Minibinder variants against an Actinomycetota glutaredoxin

The target was glutaredoxin from Actinomycetota: MTPGTTPQRPARITVVTAPGCHFCEQAHQTLSHLAADGAAIEIELVEAISPAGLALLAEHRPPMNPLVLVDGDYFSAGRLPIRKLQVLLDRRARTLTGVNSRG

The starting binder was: SDKEFRALGVKNREAFDYAMNVVKEAIRMIKEADEKEKRHIFNSGRTTVLANAIALGASEKDIKKLLLFFEKKVLAAQ

Here is the predicted structure of the unmutated complex.
């Protein structure tokens, strides 16, 4: 870590994924691309049938894989809504820089 | 529906209701999809039915019935 640089806290993006789920792969590829382009995100893949995955599915009851959480909060299910995600990340970045749009 | 639940012979009603919700969502998404995306919706829906049935404590016998139910309903809608 370079002295004098303070990285923003990345958003924790959780993707509950399963084998054969193309929307899960598309979501991971899209998120990986955003991270590579400098978006402040960390991607966590959770297998749907793992103990953690089953707990998340029981809690959120998504109608389609993948279940996507942002900082532990429900974000989407099924096809990742890219425009909605970009809005959320932009708003989050504004809050961290002290620019806050109320209402 | 009650009729479909009884005809299927599944014991876990909550798992059936959830599978029906996944069927409805898959059918809704298919209306907006090209042929490649329809395959993706089908596969994602199958994995959703499986994982949710496990999470809701459905037996292996019920899970097999629910997966066939999903496949039949979604294929018929294409």
């Amino acid at each position: 870590m370079t002295p004098g640089t303070t990285p923003q806290r990345p958003a924790r993006i959780t993707v509950v994924t399963a084998p054969g789920c193309h929307f899960c792969e598309q979501a991971h590829q899209t998120l990986s691309h955003l991270a590579a382009d400098g978006a402040a995100i960390e991607i966590e893949l959770v297998e749907a049938i793992s103990p953690a995955g089953l707990a998340l599915l029981a809690e959120h009851r998504p109608p389609m894989n993948p279940l996507v959480l942002v900082d532990g909060d429900y974000f989407s299910a099924g096809r990742l809504p890219i425009r909605k995600l970009q809005v959320l990340l932009d708003r989050r970045a504004r809050t961290l820089t002290g620019v806050n749009s109320r209402g | 529906s009650d009729k479909e639940f009884r005809a299927l012979g599944v014991k876990n009603r909550e798992a059936f209701d959830y599978a029906m919700n996944v069927v409805k969502e898959a059918i809704r998404m298919i209306k907006e999809a090209d042929e490649k995306e329809k395959r993706h919706i089908f596969n994602s829906g199958r994995t959703t039915v499986l994982a949710n049935a496990i999470a809701l404590g459905a037996s292996e016998k019920d899970i097999k019935k629910l997966l066939l139910f999903f496949e039949k309903k979604v294929l018929a809608a294409q």

All structures and binding effects described here were predicted by computation, and none was measured in an experiment.

The first design made the swap M29D in the starting binder, which served as the baseline. M29, on binder helix 2, lay against target F23 and M64. The swap was predicted to impair binding severely, and no reliable pose emerged. A short, charged aspartate was probably a poor cover for those hydrophobic side chains.

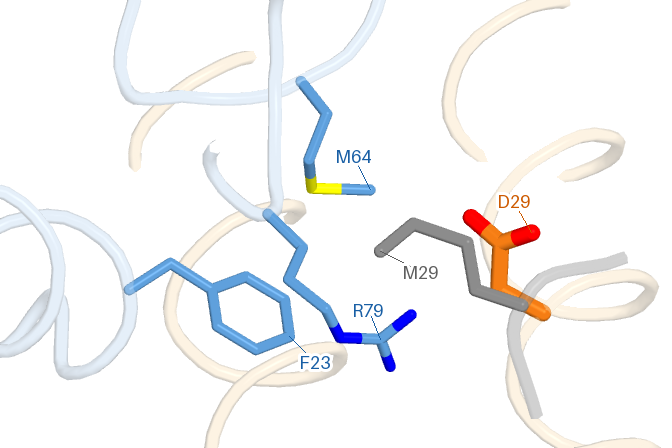
M29D laid onto the earlier pose near target F23, M64 and R79, with the old side chain gray, the new one orange and target residues blue. These views use one predicted model apiece and draw its polar contacts as dashes; only those that persist from model to model count as bonds in the text.

V22I added a carbon to a helix 2 residue that only grazed target P63 and M64. The design was a far poorer predicted binder and could not be placed with confidence. The light original contacts did not explain so large an effect, though space there may have been tight.

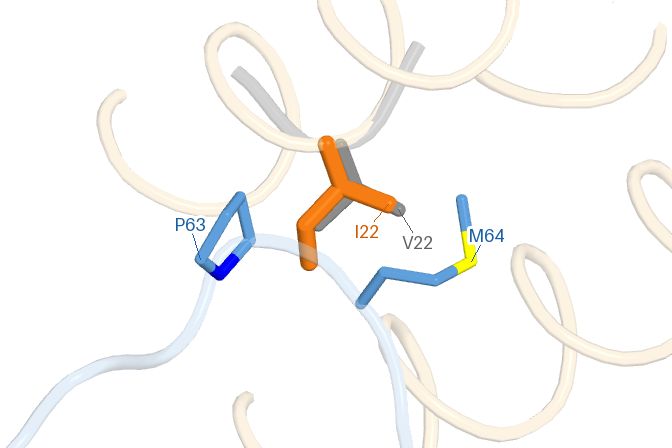
V22I beside target P63 and M64.

A26R and E37D came together. Binder A26, on helix 2, brushed target M64, while E37, on helix 3, formed a salt bridge with target R79. The pair was predicted to destabilize the complex greatly, leaving no dependable pose. Crowding by arginine or the shorter reach of aspartate could have been responsible.

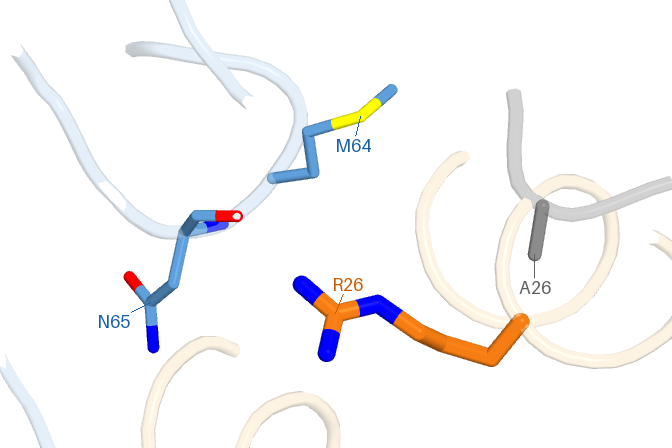
A26R near target M64 and N65.

E37D was then made alone, shortening the binder acid that paired with target R79. It was predicted to diminish binding, and the pose was again uncertain. The salt bridge probably needed glutamate's length. The loss was smaller than with both swaps, suggesting that A26R had done harm of its own.

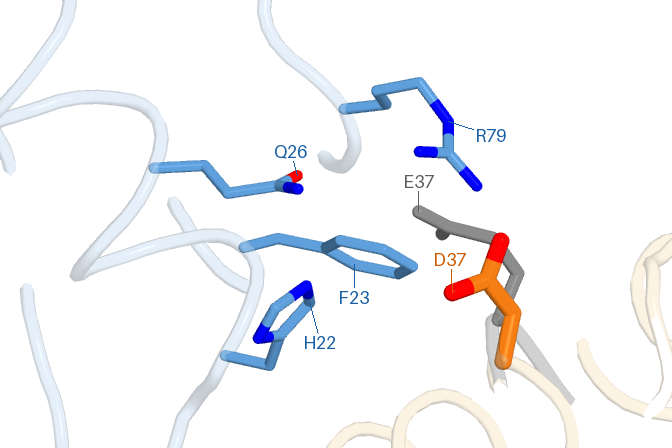
E37D with target H22, F23, Q26 and R79.

E25A trimmed a helix 2 glutamate that rested on target P63 and M64. The result was a much poorer predicted binder with no trustworthy placement. Despite its charge, the glutamate seemed to supply a packing surface through its carbon chain, which alanine could not replace.

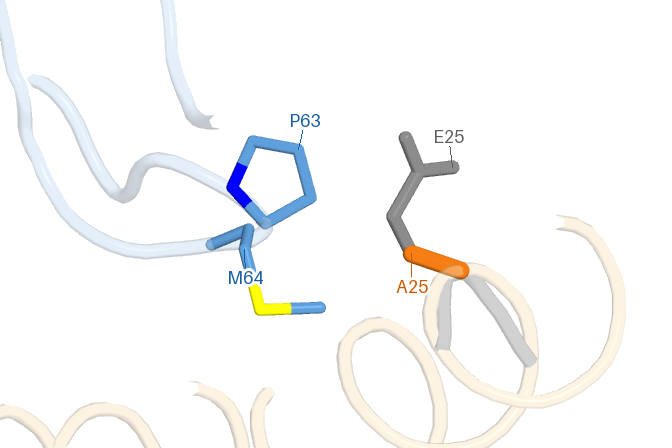
E25A next to target P63 and M64.

A51L enlarged a helix 3 residue that made only faint contact with target A48, I49, L54 and L57. It was predicted to boost binding greatly. The leucine settled against target A48, probably filling underused space beside this hydrophobic patch, although binder T47 lost its hydrogen bond to target N65. This design became the baseline.

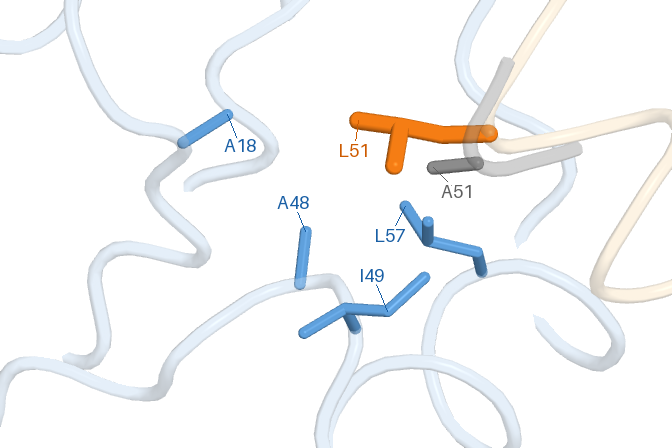
A51L among target A18, A48, I49 and L57.

N52Y replaced the neighboring binder asparagine, which lightly touched target L57 and P62. The swap was predicted to impair binding. The tyrosine leaned on target L57 and R61, and binder S44 gained contact with target M64. These added contacts did not account for the decline, though the ring may have been awkward to accommodate.

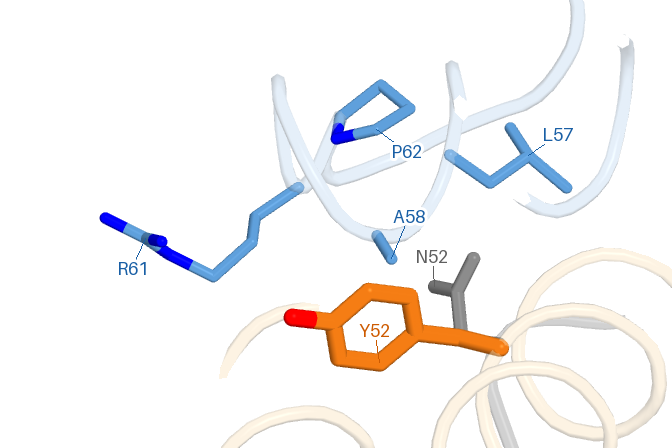
N52Y with target L57, A58, R61 and P62.

H40D and S44N were combined on helix 3. Binder H40 lay against target H22, while binder S44 touched target F23 and hydrogen-bonded to the backbone of target N65. The design was a better predicted binder. D40 still met target H22, and N44 kept the backbone bond while packing against target M64 and N65 instead of F23. The longer amide may have fitted that loop more closely, but neither swap was tested alone. Both joined A51L in the baseline.

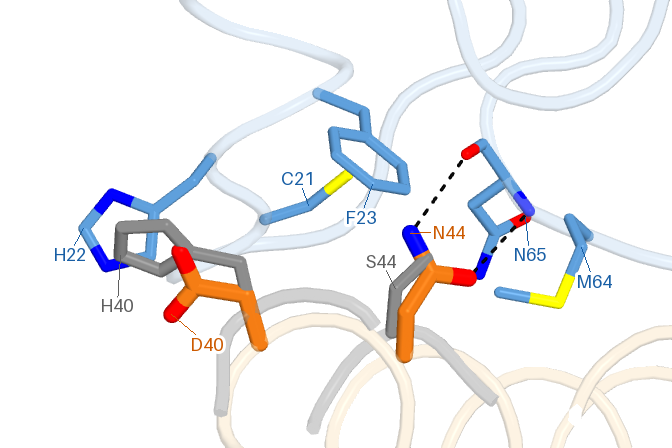
S44N and H40D with target C21, H22, F23, M64 and N65.

T48H changed a helix 3 threonine that nestled against target P63 and M64 and hydrogen-bonded to both the backbone and side chain of N65. It was predicted to destabilize the complex severely. Histidine touched all three residues and bonded to target N65's side chain and P62's backbone, but the N65 backbone bond was gone. Binder N52 also lost its bond to target P62, and binder A55 its contact with target A58. The ring probably disturbed a close fit suited to threonine.

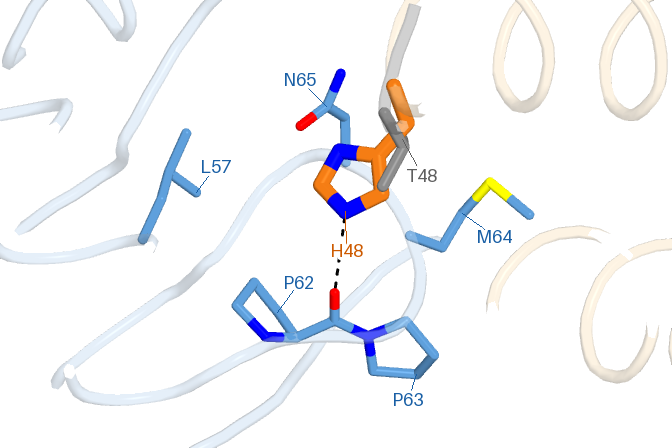
T48H among target L57, P62, P63, M64 and N65.

I41E put an acid in place of the helix 3 isoleucine resting on target F23. It was predicted to diminish binding sharply. The glutamate still touched F23 and formed a salt bridge with target R79, but nearby contacts rearranged, with binder M29 leaving target F23 and binder N44 leaving target M64. Placing a charge against the aromatic ring likely cost more than the salt bridge returned.

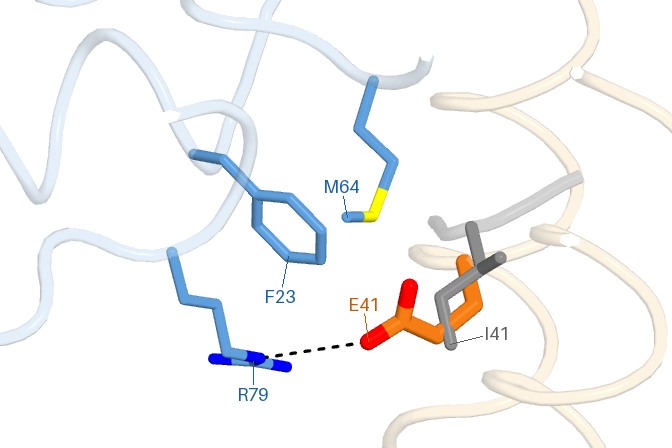
I41E near target F23, M64 and R79.

E25D kept the charge but shortened the binder side chain lying across target P63 and M64. The design was a poorer predicted binder. Aspartate only skimmed P63, while binder I41 lost target F23 and binder N44 shifted from target M64 to F23. Together with E25A, this suggested that position 25 needed enough length to reach the loop.

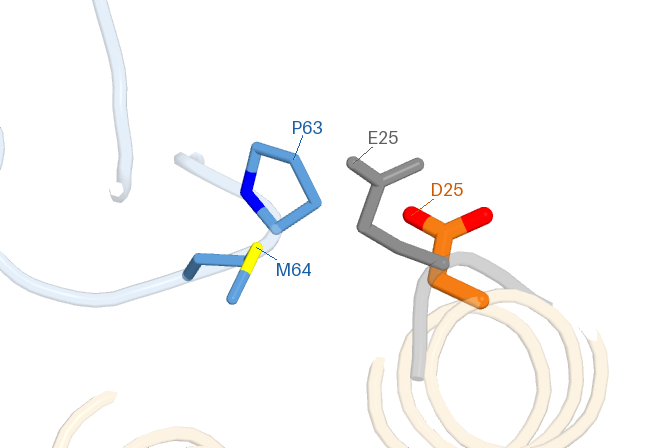
E25D beside target P63 and M64.

L56E replaced a helix 3 leucine that sat against target A58. The swap was predicted to impair binding. Glutamate made only glancing contact with target A58 and R61, binder Y18 lost its hold on target P62, and binder T48 came away from target P63. Lost nonpolar packing was a plausible cause, with no new salt bridge to compensate.

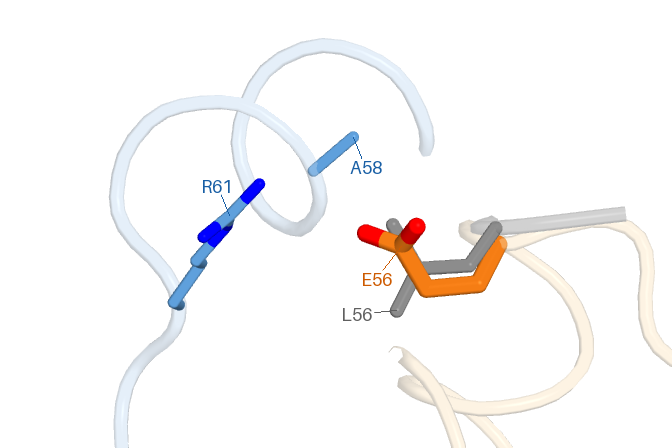
L56E near target A58 and R61.

N52L and L56K were made together. In the baseline, binder N52 hydrogen-bonded to the backbone of target P62, and binder L56 touched target A58. Predicted binding was essentially unchanged, and neither swap was kept. Binder L52 and L51 met target L57, K56 preserved the A58 contact, and binder Y18 gained a hydrogen bond to target R61. These contacts may have offset the loss of the N52 and Y18 bonds to P62 and of binder E14's salt bridge with R61.

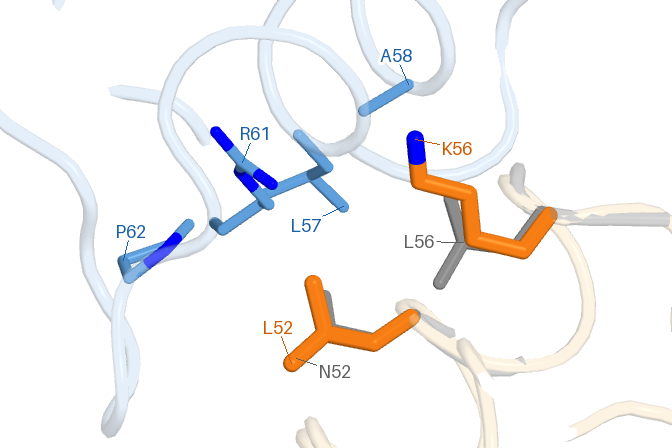
N52L and L56K with target L57, A58, R61 and P62.

T48F exchanged the binder threonine that contacted target P63, M64 and N65 for a nonpolar ring. The design was a far poorer predicted binder, with no credible pose. Phenylalanine could not supply threonine's side-chain hydrogen bonds, and since polar histidine had also fared badly, bulk was probably a shared problem.

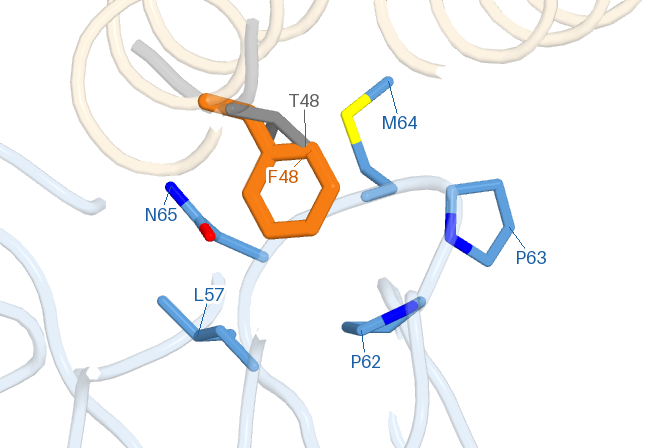
T48F among target L57, P62, P63, M64 and N65.

Y18A removed a helix 2 tyrosine that lay against target R61 and P62 and hydrogen-bonded to the backbone of each. The swap was predicted to stabilize the complex. Alanine retained contact with R61, while binder A55 gained target L57 and binder L56 gained target R61. Removing the ring may have let helix 3 seat more closely. Y18A was carried into the baseline.

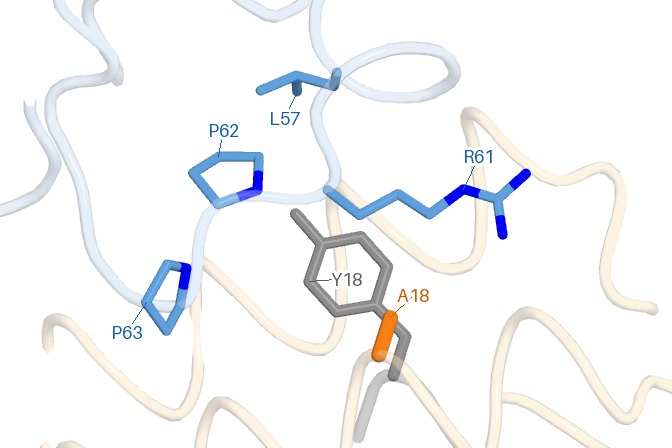
Y18A with target L57, R61, P62 and P63.

N52F replaced the binder asparagine bonded to the backbone of target P62. It was predicted to diminish binding. The ring contacted target L57, R61 and P62, and binder L51 reached L57, but binder T48 lost its packing against target P63 and M64 and binder A55 left L57. As with tyrosine, an aromatic side chain seemed too bulky for this position.

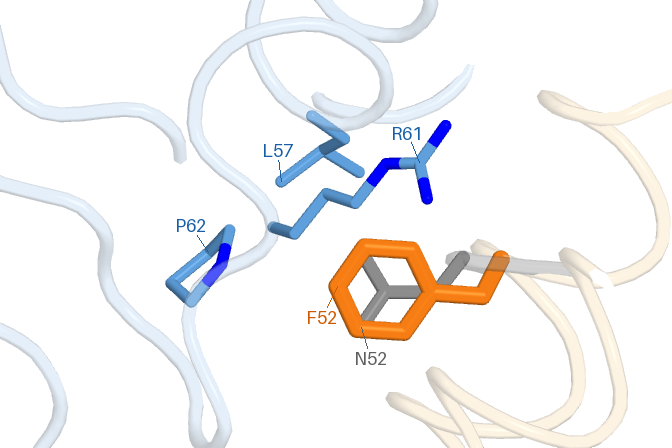
N52F beside target L57, R61 and P62.

N21L and D40S changed two marginal contacts: binder N21, on helix 2, brushed target P63, and binder D40 grazed target H22. Predicted binding stayed about level, so the baseline was retained. L21 remained just within reach of P63, and S40 lightly touched target H22 and F23. Both positions were probably too loosely engaged for these swaps to matter much.

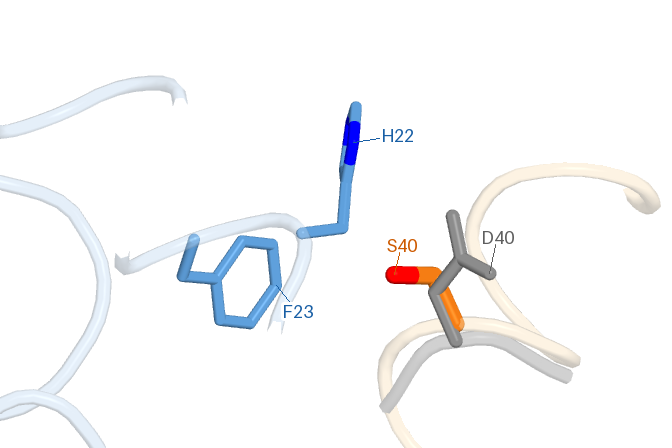
D40S near target H22 and F23.

M29Y put an aromatic ring where the binder methionine lay against target F23, M64 and R79. The design was a comparable predicted binder and was not adopted. Tyrosine kept those contacts and added a hydrogen bond to the backbone of R79, with no evident benefit. Set beside M29D, this suggested that a sizeable, largely nonpolar surface was the main requirement.

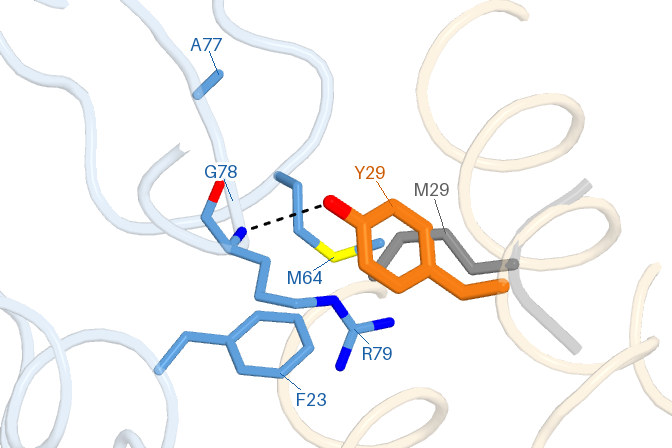
M29Y with target F23, M64, A77, G78 and R79.

The best design overall carried Y18A, H40D, S44N and A51L. It was a far better predicted binder than the start, and its interface was modelled with confidence.

Its sequence was: SDKEFRALGVKNREAFDAAMNVVKEAIRMIKEADEKEKRDIFNNGRTTVLLNAIALGASEKDIKKLLLFFEKKVLAAQ

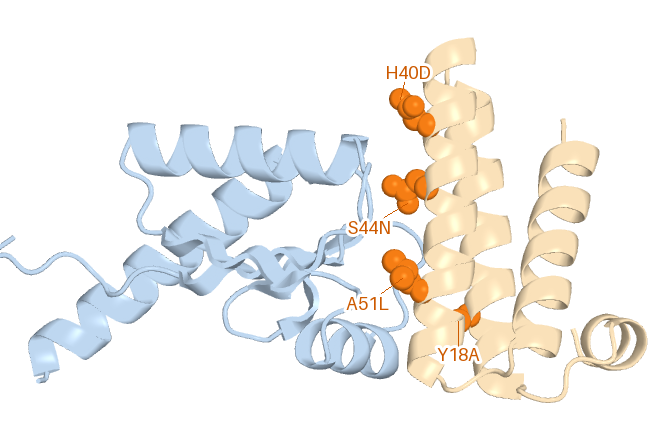
The whole final complex, with the target pale blue, the binder pale orange and the side chains that differ from the start as orange spheres.

Taken together, the predictions favored a binder that fitted closely around the target loop from R61 to N65 and covered the hydrophobic surfaces on either side. At the loop, that meant a small, hydrogen-bonding threonine at binder position 48, valine at 22 and the full length of glutamate at 25. Asparagine at binder position 44 bonded to the backbone of target N65 and was favored in combination with D40. Alanine was preferred to tyrosine at binder position 18, even though it touched less of the target.

Around target F23, the predictions favored isoleucine at binder position 41 and methionine or tyrosine at 29. On the other side, leucine at binder position 51 against target A48 gave the largest predicted gain, while binder I54, A55 and L56 covered target L54, L57 and A58. Glutamates at binder positions 14 and 37 paired with target R61 and R79, respectively, although position 14 was never varied.

The predictions argued against acids at binder positions 29, 41 and 56, shorter side chains at 25 and 37, rings at 48 and 52, and extra bulk at 22 and probably 26. An added hydrogen bond or salt bridge did not by itself improve predicted binding, and the fit of the surrounding residues appeared to matter more.